# Nanobody edits against a DUF3237 domain-containing protein

The target is a DUF3237 domain-containing protein from Oscillospiraceae.

Target sequence: MTELIVTINVTTYDAYMFDSENSRVVMIPFSGVAEGNYFAGKTIADGIDTQITAGGSFTLSARYMLEGTDRSGEKCRLFIENNGTSLDNCVPKIYTDSKELAFLESARLTADVECVANGVVVRIYMHS

Starting nanobody, numbered sequentially: EVQLVESGGGLVQAGGSLRLSCVASGISLGKTNMAWYRQPPGNERDWVATIVLSIPFYADSVKGRFTVSRDNAKNTLYLQMNSLEPEDTATYYCWDEQRQIWGQGTLVTVSS

Predicted complex (target, then binder):
């Protein structure tokens, strides 16, 4: 069973890149607004997505913290580390101080990242 | 199977313009980073432009003259090339960063 946990509307501002014979590295600061049945909130500071192409492979790693409310209406934070080998095949980890959302820390999660004007849409799914 | 097919190359006078297209199949261009590279005759392949998420980057030699963009509905990556110079003569390739897949290339010849 696959369930959508949260949708994060991400805005990107600047990005910093080099592209050499051996590697490409891109560092992308961003902000986000999360919505969904389990959690709604906003990034409390810019997240960073670091994308590296080297040795014939691509990886991305994004780390960010959001503050908002859980399903019970309680204020909480989520920390999300999203790692992947493609935008549509990512494995996020979520940590939280929400009692209601604590199950996400051990859940089997996936995410996809879709490019849109001015940013991306991140969708995080739980699998059971 | 993922395929990238470039088109739009041809012969153009210096100062002219061309628009290259790269049509993808087997993937959604809205879910990958894409780039343009070029290989001048007798030379190595050089980076031209990249679109990472929604953010374009350009090599210094083309900045201000070339524009990379994508149309997710048509699953197509574009390279608009303006103010072309003879030094822009090359075979142009699109590239899917995540899968490391190249297109077949399209030849652009800029005459003086």
């Amino acid at each position: 069973m696959t369930e959508l946990i949260v949708t994060i509307n991400v805005t990107t501002y600047d990005a910093y890149m080099f592209d050499s014979e051996n590697s490409r590295v891109v560092m992308i600061p961003f902000s986000g607004v999360a919505e969904g049945n389990y959690f709604a909130g906003k990034t409390i500071a810019d997240g960073i997505d670091t994308q590296i192409t080297a040795g014939g492979s691509f990886t991305l790693s994004a780390r960010y913290m959001l503050e908002g409310t859980d399903r019970s209406g309680e204020k909480c934070r989520l920390f999300i580390e999203n790692n992947g080998t493609s935008l549509d095949n990512c494995v996020p980890k979520i940590y939280t101080d929400s009692k209601e959302l604590a199950f996400l820390e051990s859940a089997r999660l996936t995410a996809d990242v879709e490019c849109v004007a001015n940013g991306v849409v991140v969708r995080i799914y739980m699998h059971s | 199977e993922v395929q990238l097919v470039e088109s739009g190359g041809g012969l153009v006078q210096a100062g002219g313009s061309l628009r290259l297209s790269c049509v993808a199949s087997g993937i959604s261009l809205g879910k990958t980073n894409m780039a343009w590279y070029r290989q001048p005759p007798g030379n190595e392949r050089d980076w031209v432009a990249t679109i990472v998420l929604s953010i374009p980057f350009y090599a210094d030699s083309v900045k201000g003259r070339f524009t990379v963009s994508r149309d997710n509905a048509k699953n197509t990556l574009y390279l608009q090339m303006n103010s072309l110079e003879p030094e822009d003569t090359a075979t142009y390739y699109c590239w899917d960063e995540q899968r490391q897949i190249w297109g077949q290339g399209t030849l652009v010849t800029v005459s003086s």

All structures and binding outcomes described here come from computation, and none is measured.

## 1. G30T and E97T

The variant carrying G30T in CDR1 and E97T in CDR3 is predicted to bind about as tightly as the parent sequence, here the starting nanobody. T30 keeps the backbone hydrogen bond to target C115 and adds packing against it and E114. T97 gives up the salt bridge to target R24 and the contacts with T53 and F58. Gain and loss may cancel, and neither edit is kept.

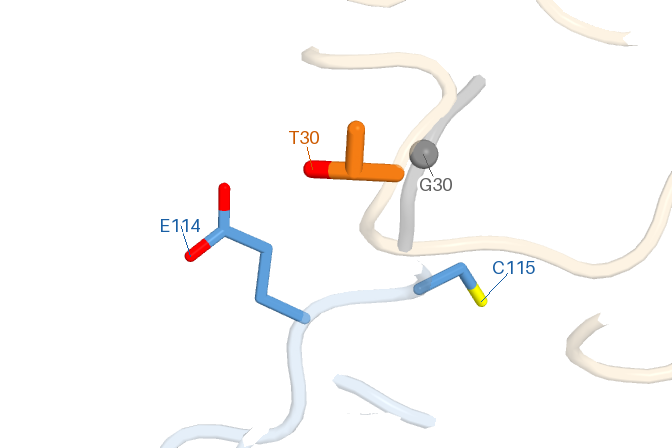
G30T beside target E114 and C115, with the old side chain gray, the new one orange and target residues blue. Throughout, dashed lines are the polar contacts of just the one model drawn; some don't hold up in repeat predictions, and the text doesn't count them.

## 2. K31F and E97K

If the binder undergoes K31F in CDR1 and E97K, its complex is expected to form far less readily. No reliable pose emerges, so the new contacts are unknown. Phenylalanine cannot replace the salt bridge from K31 to target D112, and lysine at 97 could repel target R24. Both edits are discarded.

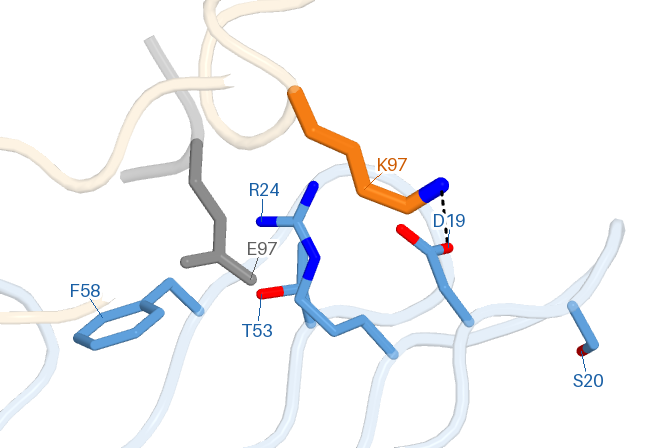
E97K near target R24, T53 and F58.

## 3. V52H and Q98Y

Compared with the parent sequence, the binder carrying V52H in CDR2 and Q98Y in CDR3 shows a loss of predicted affinity. H52 still lies against target V26 and gains a hydrogen bond to Q51. Y98 covers target F58, S86 and L87 but loses the hydrogen bond to the L87 backbone. Either ring may be too bulky, and neither is retained.

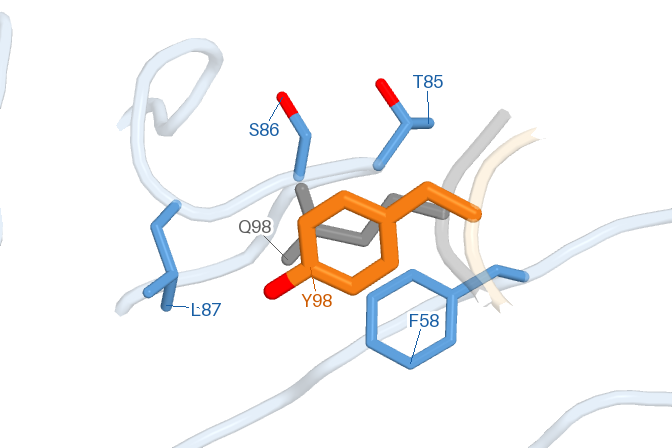
Q98Y with target F58, S86 and L87.

## 4. E97V and Q98K

After E97V and Q98K, the modelled interface is much less stable. V97 has no persistent partner, and K98 keeps only target S86, losing F58 and the L87 backbone bond. Since E97T also removes the salt bridge without a net penalty, the damage may come from detaching both CDR3 positions together. The parent sequence stands.

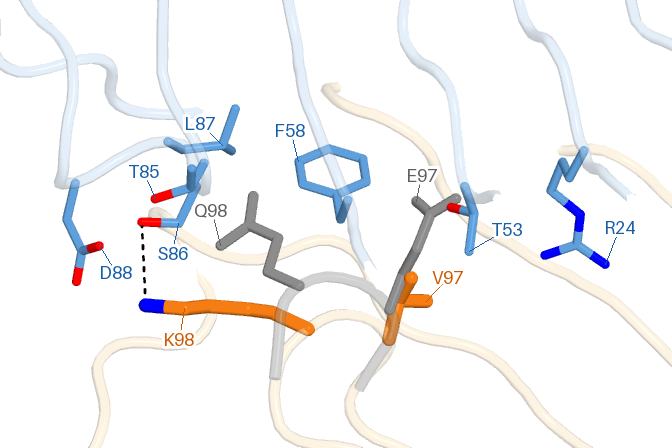
Q98K and E97V facing target R24, F58, S86 and L87.

## 5. L29V and Q98N

With L29V in CDR1 and Q98N, the binder's predicted hold on the target tightens. Position 29 makes no lasting target contact before or after. N98 preserves the packing against target F58 and S86 and the bond to the L87 backbone. A shorter amide may hold this arrangement with less flexibility, though the contacts show no clear gain. This variant becomes the parent sequence.

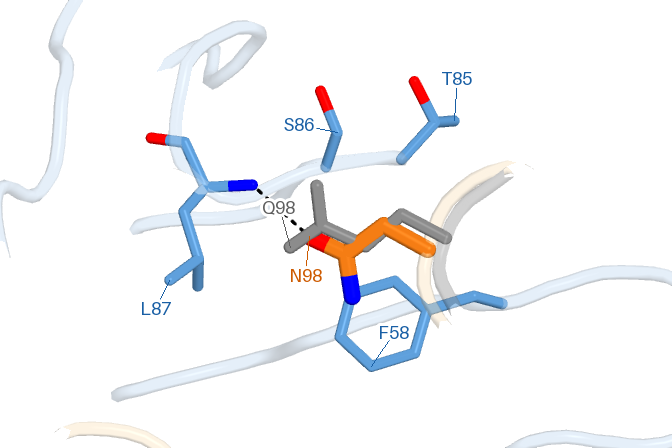
Q98N beside target F58, S86 and L87.

## 6. S54F and I55V

The variant with S54F and I55V, both in CDR2, is computed to bind more weakly than the parent sequence. F54 rests on target G119 and V120 but lacks the hydroxyl that bonds serine to the V116 and G119 backbone. V55, like isoleucine, touches target A15. Losing the polar anchor is a plausible cause, and both edits are dropped.

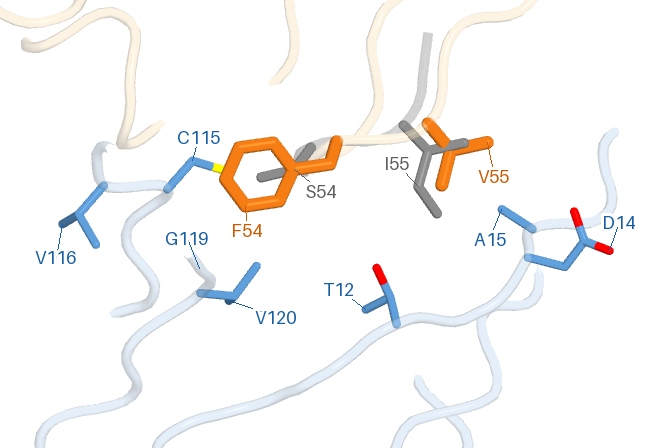
S54F and I55V near target A15, V116, G119 and V120.

## 7. T50E and L53V

If CDR2 receives T50E and L53V, the complex is predicted to form about as readily. E50 turns a glancing contact with target R24 into a salt bridge. The smaller V53 keeps target I28 but no longer reaches L87 or V120. Charge pairing may offset the lost hydrophobic packing, and the parent sequence is unchanged.

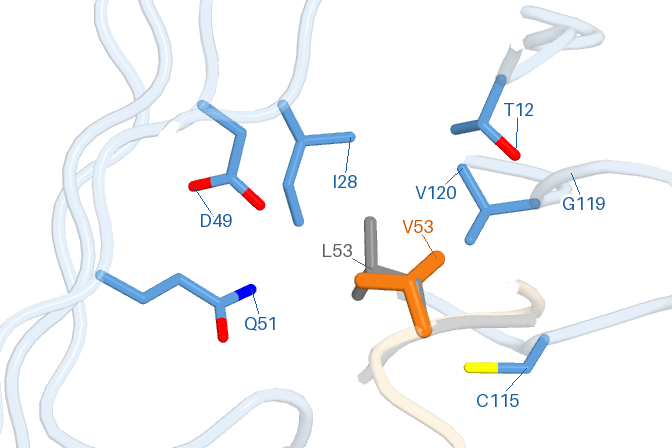
L53V with target I28 and V120.

## 8. V52L and S54Y

Relative to the parent sequence, the binder carrying V52L and S54Y shows essentially no change in predicted affinity. L52 shifts from target V26 to I28. Y54 trades serine's bonds to the target V116 and G119 backbone for hydrogen bonds to T12, and packs against T12, N118, G119 and V120. Unlike phenylalanine, tyrosine offers a replacement polar anchor, which may explain the tolerance. Neither edit is carried forward.

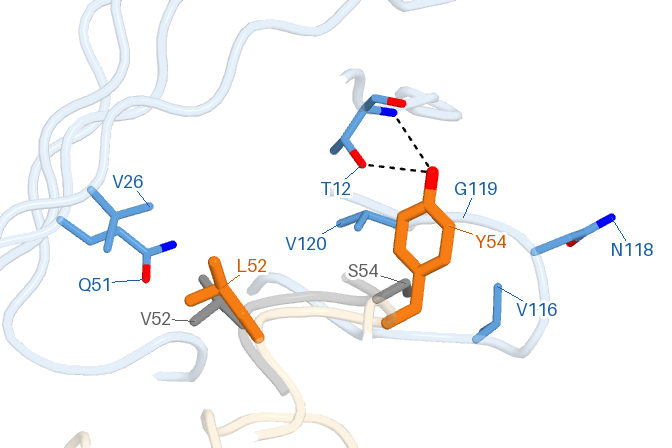
S54Y and V52L among target T12, V26, N118, G119 and V120.

## 9. S28K and N33T

The interface after S28K and N33T, both in CDR1, is predicted to be more stable. Position 28 remains without a steady partner, and T33 keeps the hydrogen bond to target Q51. Nearby, binder K31 leaves target E114 and gains backbone hydrogen bonds with L87 and V113, while binder G30 loses its bond to C115. The benefit may lie in a resettled loop. Both edits enter the parent sequence.

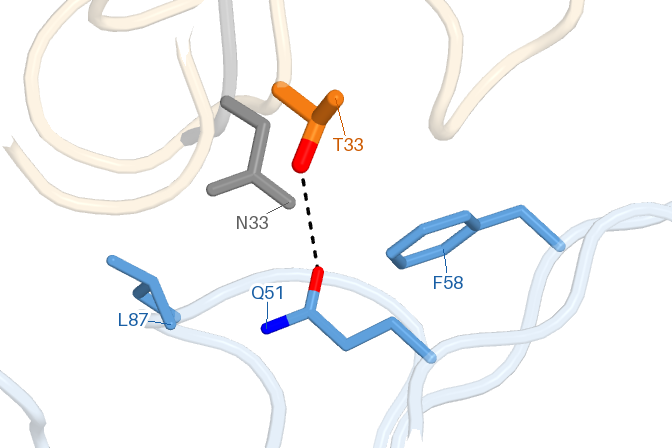
N33T near target Q51, F58 and L87.

## 10. L53R and R99S

With L53R and the CDR3 edit R99S, the computed hold loosens sharply. The variant has no dependable pose. In the parent sequence, L53 sits among target I28, L87, C115 and V120, a hydrophobic patch that probably suits a charge poorly. R99 only grazes target S86 and D88, but its removal may also contribute. Both edits are rejected.

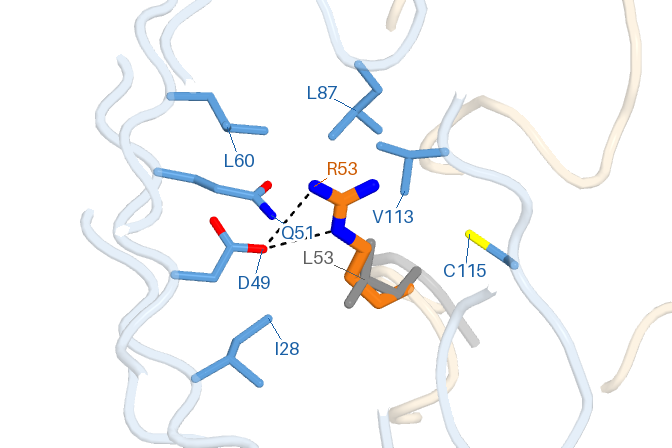
L53R among target I28, L87 and C115.

## 11. K28N and F57L

The variant combining K28N with F57L in CDR2 is expected to bind much as the parent sequence does. N28 brushes target D88, and binder R99 gains a salt bridge to that residue. L57 retains target A15 and M17 but loses V26, suggesting that a smaller hydrophobic group can do much of the ring's work. The edits are not adopted.

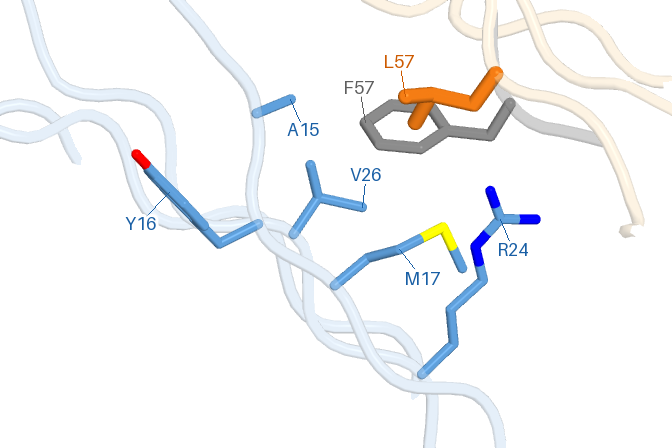
F57L against target A15, M17 and V26.

## 12. V52L and R99I

If the binder undergoes V52L and R99I, the modelled complex forms far less readily. L52 stays on target V26, while I99 loses arginine's light contact with S86 and D88. The hydrogen bonds from binder T33 to target Q51 and binder Y37 to target R24 also disappear. V52L is tolerated alongside S54Y, so suspicion falls on R99I, although the parent sequence differs between those comparisons. Neither edit is kept.

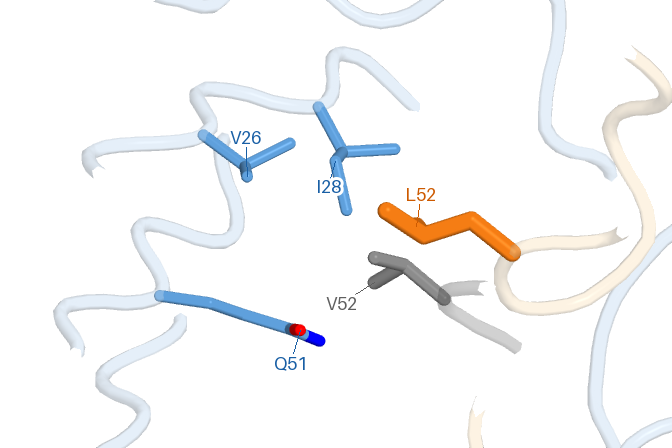
V52L near target V26, I28 and Q51.

## 13. S54T and N98Q

Against the parent sequence, the binder carrying S54T and N98Q shows a large loss of predicted affinity. T54 only skims the target, losing the V116 backbone bond, perhaps because its added methyl misplaces the hydroxyl. Q98 bonds to the target L87 backbone, whereas N98 in this parent sequence bonds to that of T85. Binder K31 also loses target L87 and D88. The edits' shares cannot be separated, and both are discarded.

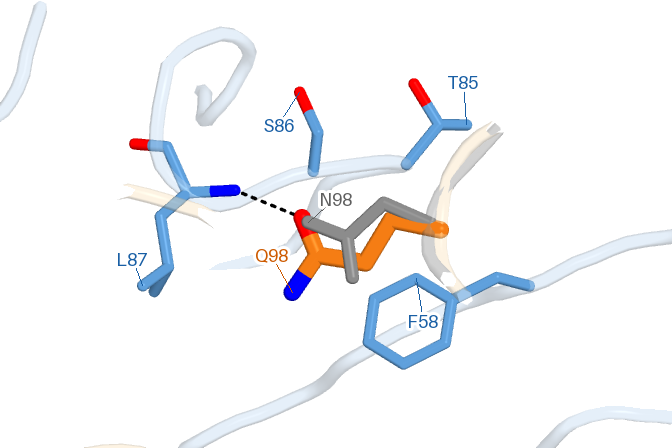
N98Q beside target F58, T85, S86 and L87.

## 14. F57L and E97D

After F57L and E97D, the interface is computed to be less stable. L57 again loses target V26. D97 keeps its hydrogen bond to target T53 but, being shorter, reaches neither R24 nor F58. Given the earlier tolerance of F57L, the shortened acid is the likelier cause, though the result with E97T shows that the salt bridge is not always required. The parent sequence remains.

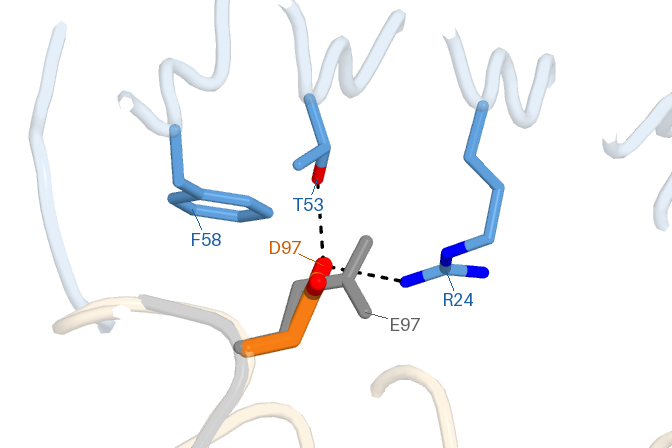
E97D with target R24, T53 and F58.

## 15. T33S and F57L

With T33S and F57L, the predicted hold is about unchanged. S33 maintains the hydrogen bond to target Q51, and L57 keeps A15 and M17 without V26. Binder G30 and K31 return to target C115 and E114 as K31 releases L87 and V113, suggesting that CDR1 has alternative workable arrangements. Neither edit is retained.

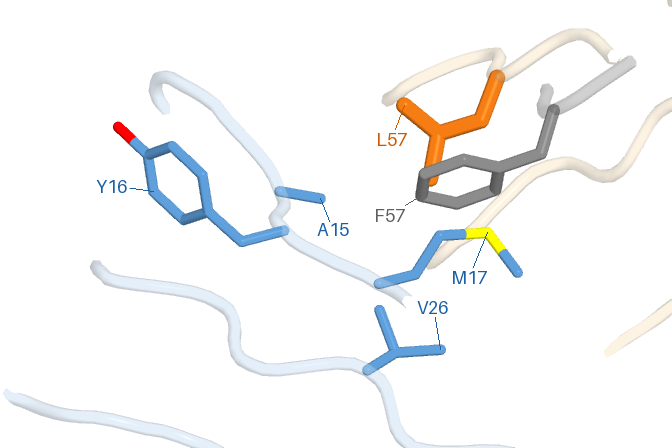
F57L near target A15, M17 and V26.

## 16. K31A and S54A

The variant with K31A and S54A is predicted to bind more weakly than the parent sequence. A31 keeps its backbone bond with target L87 and its contact with D88, but loses the D112 salt bridge and the V113 bond. A54 cannot reproduce serine's bond to target V116. Either polar loss could account for the decline, and both edits are dropped.

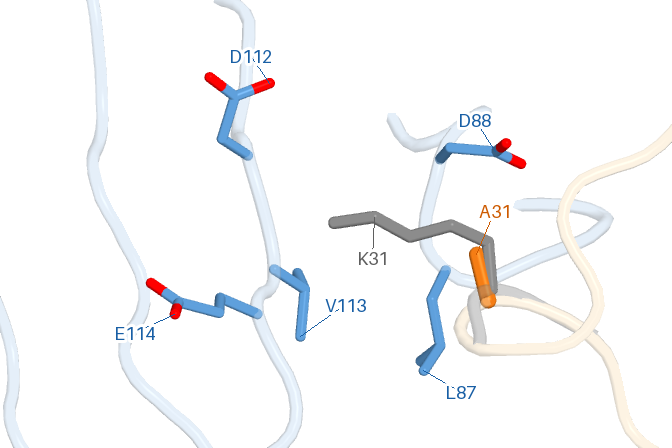
K31A near target L87, D88, D112 and V113.

## What the predictions favor

The best design carries S28K, L29V, N33T and Q98N. It has a confidently modelled interface and is predicted to bind far better than the starting nanobody.

Final sequence: EVQLVESGGGLVQAGGSLRLSCVASGIKVGKTTMAWYRQPPGNERDWVATIVLSIPFYADSVKGRFTVSRDNAKNTLYLQMNSLEPEDTATYYCWDENRQIWGQGTLVTVSS

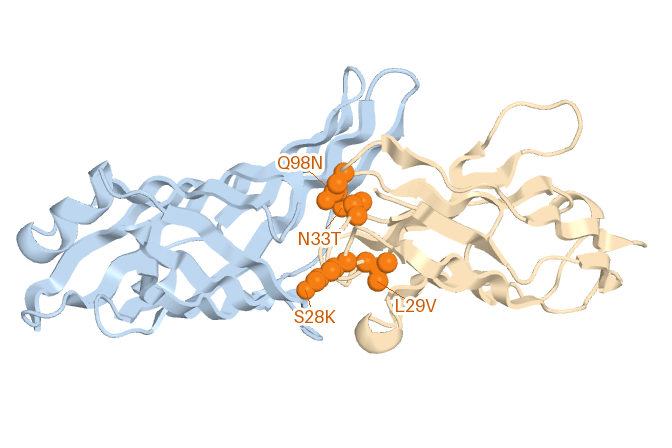
The final complex, with the target pale blue, the binder pale orange and side chains that differ from the start as orange spheres.

Because every variant pairs edits, preferences at single positions remain inferences. The predictions favor a hydrophobic CDR2, with binder V52, L53, I55 and F57 covering target A15, M17, V26, I28, L87 and V120. Modest aliphatic substitutions can be tolerated there.

Around this patch, they favor well-placed polar groups: lysine at binder 31 for target D112, a small hydroxyl at 33 for Q51, and serine at 54 for the V116 backbone, or tyrosine reaching T12. Target R24 is met by binder Y37, T50 and E97, while a short amide at binder 98 suits target F58, T85 and S86.

The changes to avoid are those accompanying predicted losses: positive charge at binder 53 or 97, a shorter acid at 97, longer side chains at 98, a residue at 54 that forms no hydrogen bond, and replacement of K31 or R99, even though R99 appears to touch the target only lightly.